Biochemist: The target is a porin family protein from Tenacibaculum maritimum: MKKTIFTLAILFTSLMNAQDLRFGAKGGLNLADISAEISSSSRSISIDTDGKTSFYIGGFVEFSTKIDRLLVEAGLYYFGNGTKSTSTLVGGDFNGTLSIDQLNLPVLAKYEIIENLYVKGGMYLGYILGAETKDKRGVTTDAKDNFGNFDLGMSIGAEYNLENGLFIDAGYMLGLLNIADEENVTIKNRSLLLGIGYKF

The starting binder is an antibody Fv: VH: QVQLVQSGAEVKKPGASVKVSCKASGYDFTLSQIHWVRQAPGQGLEWIGKIVYKSGKTHFNQKFEDRATLTVDRSTSTVYMELSSLRSEDTAVYYCAKAFFQRIVYWGQGTTVTVSS VL: DIQMTQSPSSLSASVGDRVTITCRTSGNTKGVLAWYQQKPGKAPKLLIYNADLLKDAVPSRFSGSGSGTDYTLTISSLQPEDFATYYCQHYYNYPFTFGGGTKVEIK

Predicted starting complex, target first:
């Protein structure tokens, strides 16, 4: 047992010593939306959504690679996901604000296309912490049972680094996993991100 | 239009079990959260519990938790409520009902369960 | 558990009367409350949800109000088809509970 733990610690330390590490934090606007569809044996109906303005915040690590100009970023972020909708389908079930609280772990490759400007892309894994609906009067109803626990998707973006570790960031997260825990319902996250961050 | 169709009336002896079925149909059918509510003769409504159809996750009124079982048969789009160790006070009409965002909207026709010796 | 106390338990009224039914909760339900109508031999029917929102196709003579622990259902002008038993129900937390019902009878 102790020898196994020691061996794993040496291996982990060796991987870190082979690459530069840089830590950072970022946050900003999450222009959140969902793709929603209800299906039956005979037809499929898309739910119109209006999106909502929310936020994201978290921290990340950035790794150098052997390939020039290529970095890897892995982070852990809170995301306020969800949407607003005025749909009256299914007795108004989709009329109001849907809020989904989520932890996301994106892992992105980053390539410096010109000095200080990176394009980045990769995958994210998400965990849904909670969900709620709010009607136009502000009455809030728990909705976590309408959703599963996990999300999975793709992320693309661009990052411009300023002086002293400050940077600006823009991105798009495309949910691929149906997060609905409901028969014949498909819900996938969409996020347009605008943010600022700092690398220590 | 959502329709919830329940199985027929049951007569049982004390100590037995009853299993009531609930099947959803209609083109607006999302069989998401199915609640079970009962109403004894001349009495009000009593919430038994619910099941999330897709995952099978359940929540129960503590009064019934030891005796009630909710299950899903995905192949037939049917939810079942089984109540064991029946007593005369379990005589009631049992309703299944579909909820949207925790509010009960569509009700089945009810299944009369009579427990008598 | 949140207990739901309806009053009155029954009332007699004439067609055209304004009827008010109250529901008092033992804990704050924050407006997460519904009203149902039930006629004899029939399943309940949803009228009002989230305290004051009418279900589609429910006549506008029905209205709901209240917050916190005190809620009301009002029928502004009673119609012959409105003679029934009415139940409040919270869905704020588990377990969900119903009020004892209010029977509205013709005078």
């Amino acid at each position: 047992m102790k020898k196994t733990i020691f061996t794993l610690a040496i291996l982990f330390t060796s991987l870190m010593n082979a690459q530069d590490l840089r830590f950072g934090a970022k946050g900003g606007l999450n222009l959140a939306d969902i793709s929603a569809e209800i299906s039956s044996s005979s037809r499929s109906i898309s739910i119109d959504t209006d999106g909502k303005t929310s936020f994201y915040i978290g921290g990340f690590v950035e790794f150098s690679t052997k390939i020039d100009r290529l970095l890897v970023e892995a982070g852990l972020y809170y995301f306020g996901n969800g949407t607003k909708s005025t749909s009256t389908l299914v007795g108004g079930d989709f009329n109001g604000t849907l809020s989904i609280d989520q932890l996301n772990l994106p892992v992105l490759a980053k390539y410096e296309i010109i000095e200080n400007l990176y394009v980045k892309g990769g995958m994210y894994l998400g965990y849904i912490l909670g969900a709620e609906t709010k009607d136009k009067r502000g009455v809030t109803t728990d909705a976590k049972d309408n959703f599963g626990n996990f999300d999975l998707g793709m992320s693309i973006g661009a990052e411009y680094n300023l002086e002293n570790g400050l940077f600006i960031d823009a991105g798009y997260m495309l949910g691929l996993l149906n997060i609905a825990d409901e028969e014949n319902v498909t819900i996938k996250n969409r996020s347009l991100l605008l943010g600022i961050g700092y690398k220590f | 239009q959502v329709q919830l169709v329940q199985s027929g009336a049951e007569v049982k002896k004390p100590g037995a079990s009853v299993k009531v079925s609930c099947k959803a149909s209609g083109y607006d059918f999302t069989l998401s959260q199915i609640h079970w509510v009962r109403q004894a003769p001349g009495q009000g409504l009593e919430w038994i519990g619910k099941i999330v159809y897709k995952s099978g996750k359940t929540h129960f009124n503590q009064k019934f938790e030891d005796r009630a079982t909710l299950t899903v048969d995905r192949s037939t789009s049917t939810v079942y409520m089984e109540l064991s160790s029946l007593r005369s006070e379990d005589t009631a009409v049992y309703y299944c009902a579909k909820a949207f965002f925790q509010r009960i909207v569509y009700w089945g026709q009810g299944t009369t369960v009579t427990v008598s010796s | 558990d949140i207990q739901m106390t309806q009053s009155p338990s029954s009332l007699s009224a004439s067609v055209g009367d304004r009827v008010t039914i109250t529901c008092r909760t033992s804990g704050n339900t924050k407006g997460v409350l519904a009203w149902y109508q039930q006629k004899p031999g029939k399943a309940p029917k949803l009228l009002i949800y989230n305290a004051d929102l009418l279900k589609d196709a429910v006549p506008s003579r029905f209205s709901g109000s209240g917050s916190g622990t005190d809620y009301t259902l009002t029928i502004s002008s009673l119609q012959p088809e409105d003679f029934a038993t009415y139940y409040c129900q919270h869905y704020y937390n588990y377990p969900f509970t119903f009020g004892g019902g209010t029977k509205v009878e013709i005078k």

Where does it sit?

Structural biologist: On an acidic surface including target D93, D135 to N146, and A180 to V185. Binder residues are marked heavy or light and numbered sequentially along each chain; unmarked residues are the target's. None of these binders has been made or tested, so structures and outcomes alike are predictions.

Biochemist: What happens to binding with Q to R at heavy position 102, in CDR-H3?

Structural biologist: It likely goes up. Glutamine rests against T141. Arginine keeps that contact and adds a salt bridge and a backbone hydrogen bond to D142, so its reach and charge seem to suit this acidic strand. This becomes the parent.

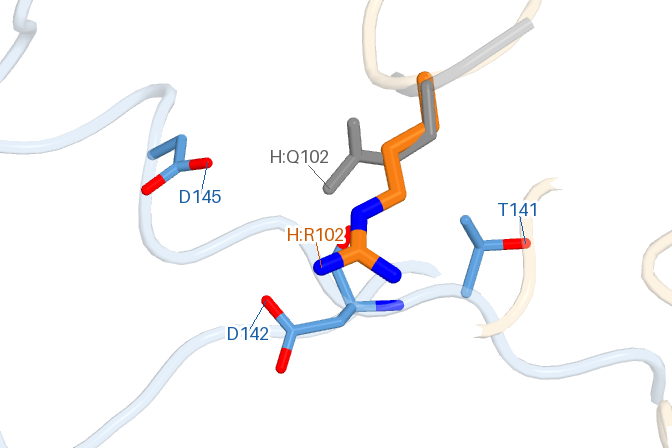
Heavy Q to R at position 102 near T141, D142 and D145, with the old side chain gray, the new orange and target residues blue. Here and below, any dashes link polar atoms that lie close in one sampled model; the text follows the consensus of the predictions, so the two can differ.

Biochemist: Say whether Y to P at heavy position 53, in CDR-H2, raises binding.

Structural biologist: It doesn't; predicted binding falls sharply, with no reliable placement on the target. Tyrosine lies against E183. Proline removes that ring and may distort the loop. The parent stays.

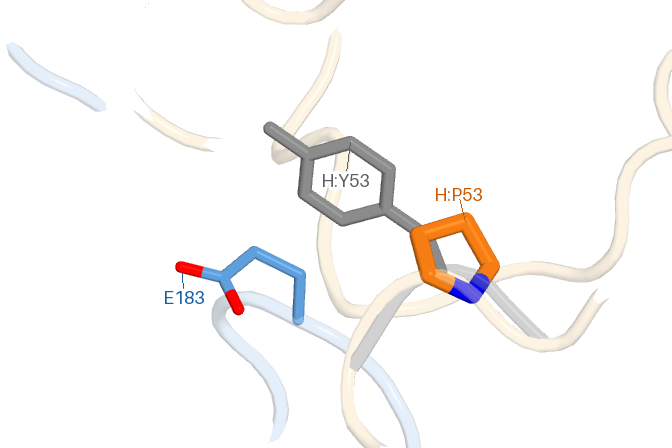
Heavy Y to P at position 53 near E183, laid onto the parent's pose.

Biochemist: Will F to L at heavy position 100, R to L at 103 and Y to W at 106 let it engage more strongly?

Structural biologist: No, far less strongly, by prediction, and the pose is uncertain. In the parent's CDR-H3, heavy F100 covers L89, G91, G92 and F94, heavy R103 hydrogen-bonds to the D93 backbone, and heavy Y106 meets G91. Reshaping all three may spoil the fit to that loop.

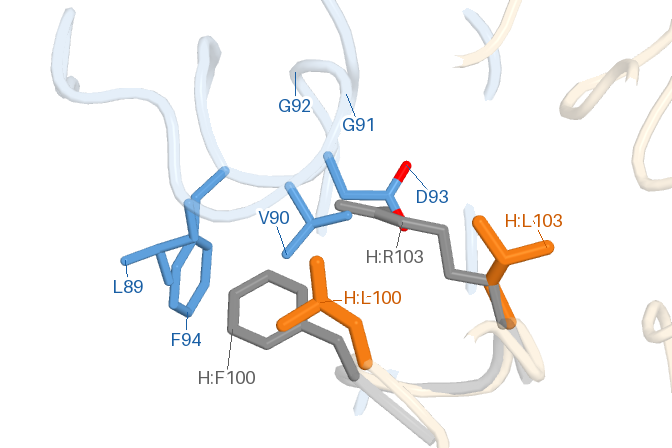
Heavy F to L at position 100 and R to L at 103, beside L89 through F94.

Biochemist: Do T to Y at heavy position 30, K to R at heavy 57 and G to F at light 31 leave affinity intact?

Structural biologist: No, predicted affinity drops steeply, without a trustworthy pose. In the parent, heavy T30 contacts N184, heavy K57 pairs with D145, and light G31 grazes V139. The two new rings might crowd the interface, but no substitution is isolated.

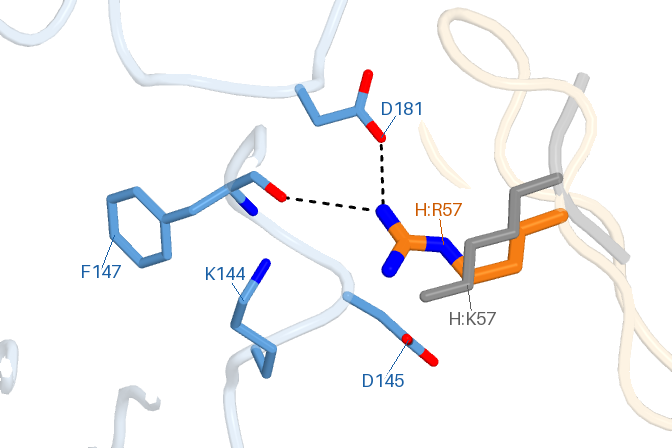
Heavy K to R at position 57 near K144, D145, F147 and D181.

Biochemist: What happens with L to T at heavy position 31, Y to F at heavy 53 and V to W at light 32?

Structural biologist: Binding likely goes far down, and the placement is unresolved. Originally, heavy L31 brushes E183, heavy Y53 lies against it, and light V32 skims V139 through T141. Tryptophan may be too bulky there, though either heavy substitution could also matter.

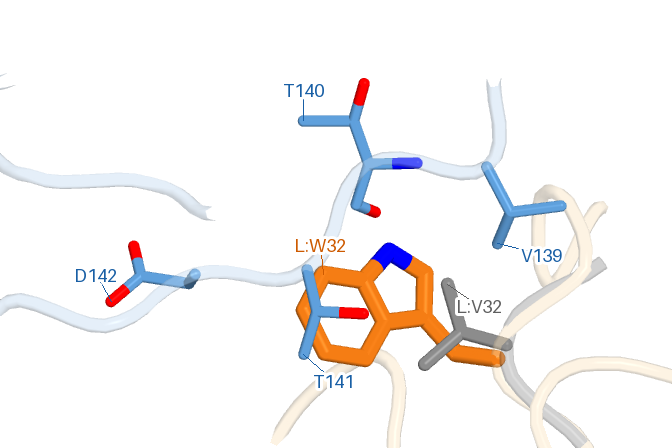
Light V to W at position 32 beside V139 through D142, laid onto the parent's pose.

Biochemist: Say whether Q to H at heavy position 33, K to W at 54 and S to N at 55 raise binding.

Structural biologist: They don't; expected binding is much lower, with no dependable pose. The parent hydrogen-bonds through all three: heavy Q33 to the D145 backbone, heavy K54 to the A180 backbone, and heavy S55 to D181. Disturbing that network plausibly costs the grip.

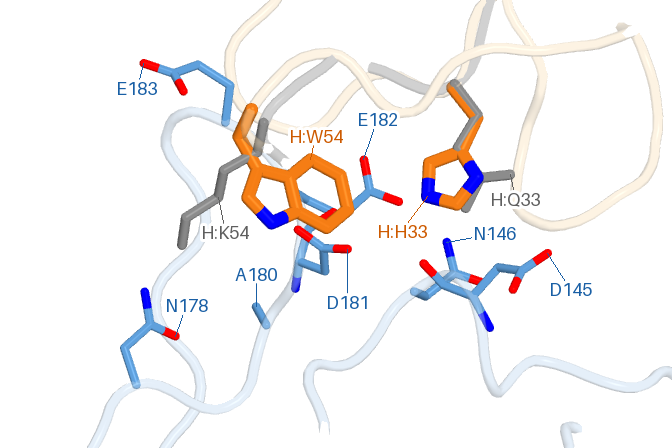
Heavy K to W at position 54 and Q to H at 33 near D145, N146 and A180 through E183, laid onto the parent's pose.

Biochemist: Will L to I at heavy position 31, in CDR-H1, make it engage more strongly?

Structural biologist: Yes, more strongly, as modelled. Leucine grazes E183, isoleucine grazes E182, and heavy T30 loses its contact with N184. Those contacts don't explain the gain, but this is the new parent.

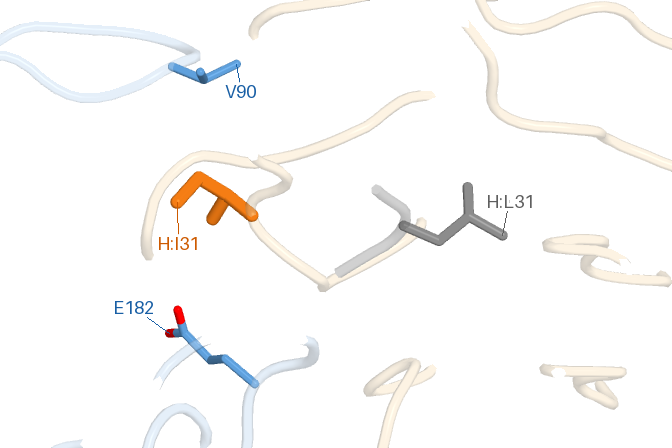
Heavy L to I at position 31 with V90 and E182, the old binder laid onto the new pose.

Biochemist: Does K to Y at heavy position 54 leave affinity intact?

Structural biologist: No, computed affinity drops a long way, and the pose is doubtful. Lysine hydrogen-bonds to the A180 backbone and lies along D181 and E182. A flexible, positive side chain probably suits that acidic loop better than a ring, consistent with the tryptophan design.

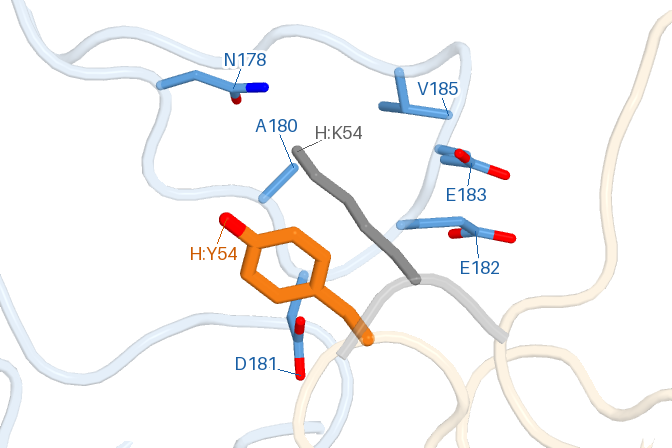
Heavy K to Y at position 54 near A180 through E183.

Biochemist: What happens with S to A at heavy position 55, R to I at 102 and Y to K at 106?

Structural biologist: Binding likely plunges, with no settled pose. Alanine lacks the hydroxyl that bonds to D181, isoleucine cannot form the D142 salt bridge, and lysine replaces the ring against G91. Any of these could contribute.

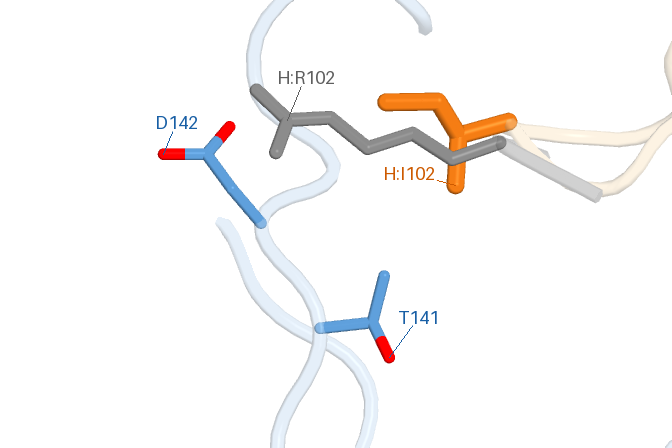
Heavy R to I at position 102 near T141 and D142, laid onto the parent's pose.

Biochemist: Say whether S to Q at heavy position 55 alone raises binding.

Structural biologist: It doesn't; it greatly lowers predicted binding. Serine hydrogen-bonds to D181 through both backbone and side chain. Glutamine only leans on D181 and bonds to the F147 backbone instead, while heavy V52 loses D181 and heavy K54 loses E182. A short hydroxyl side chain seems to fit best, in keeping with the asparagine and alanine designs.

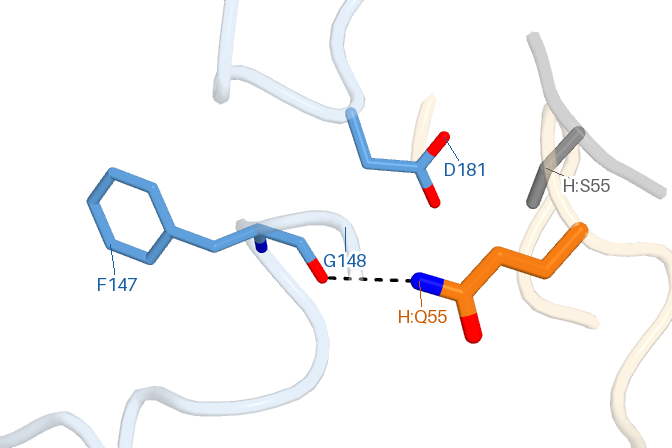
Heavy S to Q at position 55 near F147, G148 and D181.

Biochemist: Will Y to R at light position 49, in the framework, make it engage more strongly?

Structural biologist: No, it is predicted to engage far less strongly. Tyrosine just reaches D93; arginine skims G91 through D93 without a salt bridge. Heavy R103 loses its bond to the D93 backbone, though other contacts appear, so the size of the drop isn't well explained.

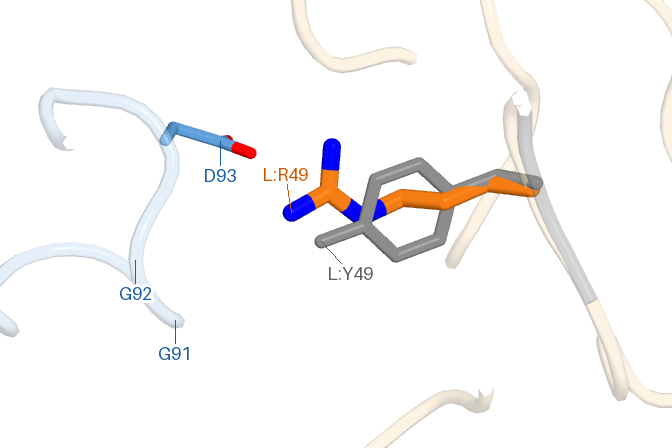
Light Y to R at position 49 beside G91, G92 and D93.

Biochemist: Do Q to H at heavy position 33, R to E at 102 and I to M at 104 leave affinity intact?

Structural biologist: No, modelled affinity drops heavily. Histidine sits closer against D145 and N146 than glutamine and bonds to the D181 backbone, while heavy 104 has no lasting contact either way. Glutamate gives up the D142 salt bridge and puts negative charge near D145, and heavy R74 loses its salt bridge with E183. I suspect the charge reversal, but it isn't isolated.

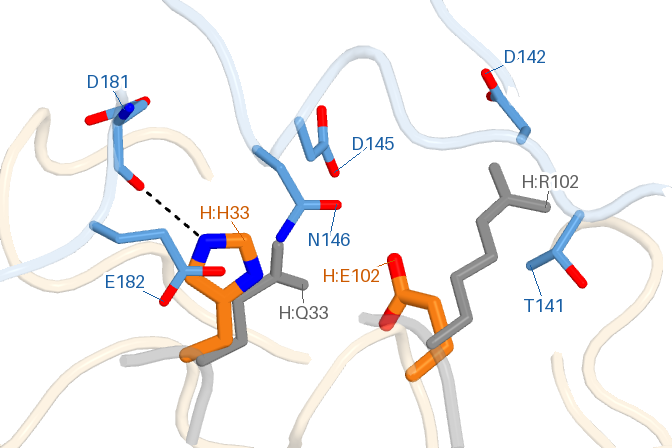
Heavy Q to H at position 33 and R to E at 102 near D142, D145, N146 and D181.

Biochemist: What happens with Y to F at light position 91, in CDR-L3?

Structural biologist: Binding likely goes far down, and the placement becomes unreliable. Tyrosine rests against T141, and phenylalanine lacks only its hydroxyl. That group may matter, but the contacts don't show why.

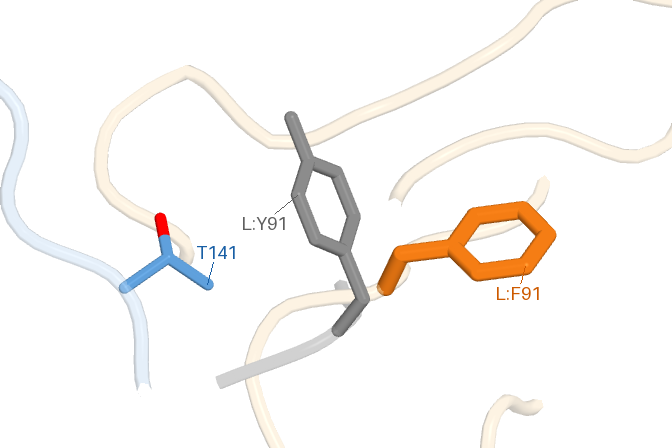
Light Y to F at position 91 beside T141.

Biochemist: Say whether K to R at heavy position 57, V to N at light 32 and L to Y at light 53 raise binding.

Structural biologist: They do, by prediction. Arginine keeps lysine's salt bridges to D145 and D181, adds bonds to the D145 and F147 backbones, and sheds an unfavorable approach to K144. Where valine only skimmed the strand, asparagine hydrogen-bonds to T141 and the T140 backbone. Tyrosine trades leucine's contact with D135 for a faint one with R137. The new bonds probably help, though the same arginine appears in an earlier, much weaker design, so the credit stays with the set. All three enter the parent.

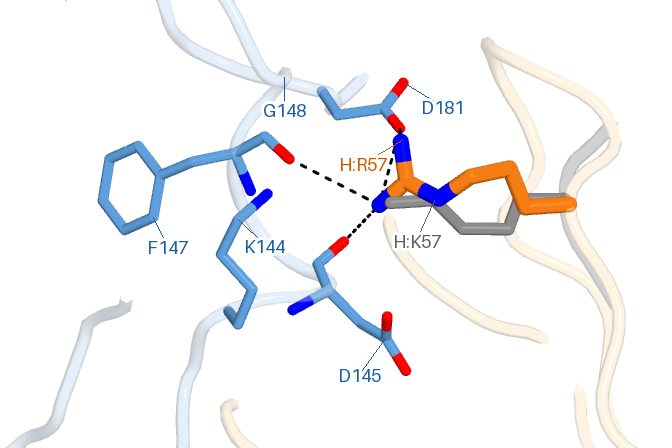
Heavy K to R at position 57 near K144, D145, F147 and D181.

Biochemist: Will D to G at heavy position 28, in CDR-H1, make it engage more strongly?

Structural biologist: No, about as strongly, as computed. Aspartate has no stable contact and glycine merely brushes S40, so the position seems peripheral. The parent stays.

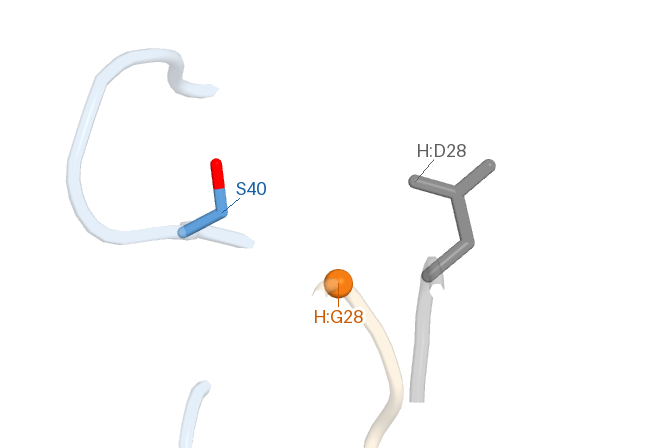
Heavy D to G at position 28 near S40.

Biochemist: Which design is best overall?

Structural biologist: The one carrying heavy I31, R57 and R102 with light N32 and Y53. It has a confidently modelled interface and far better predicted binding than the start: VH: QVQLVQSGAEVKKPGASVKVSCKASGYDFTISQIHWVRQAPGQGLEWIGKIVYKSGRTHFNQKFEDRATLTVDRSTSTVYMELSSLRSEDTAVYYCAKAFFRRIVYWGQGTTVTVSS VL: DIQMTQSPSSLSASVGDRVTITCRTSGNTKGNLAWYQQKPGKAPKLLIYNADYLKDAVPSRFSGSGSGTDYTLTISSLQPEDFATYYCQHYYNYPFTFGGGTKVEIK

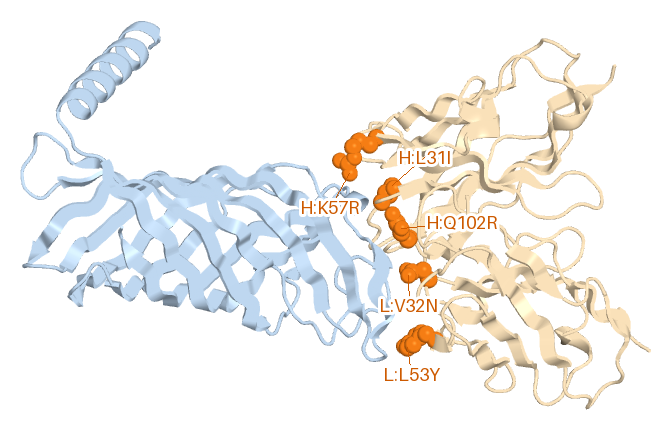
The final complex, with the target pale blue, the binder pale orange and side chains that differ from the start as orange spheres.

Biochemist: So what does this target want from a binder?

Structural biologist: The predictions favor positive side chains facing its acidic residues: heavy R102 at D142, heavy K50 and R57 at D145, and heavy K54 along D181 and E182. They favor small hydrogen-bonding groups at heavy S55, facing D181, and probably light N32, facing T140 and T141. Isoleucine is preferred to leucine at heavy 31. The best design also keeps rings at heavy Y53 against E183, heavy F100 against G91 and G92, heavy F101 against T133, A143 and N146, and light Y91 against T141.

The predictions argue against proline at heavy 53, a ring at heavy 54, a longer side chain at heavy 55, phenylalanine at light 91 and, less certainly, negative charge at heavy 102. Positive charge doesn't help everywhere: arginine at light 49 finds no salt bridge and is strongly disfavored.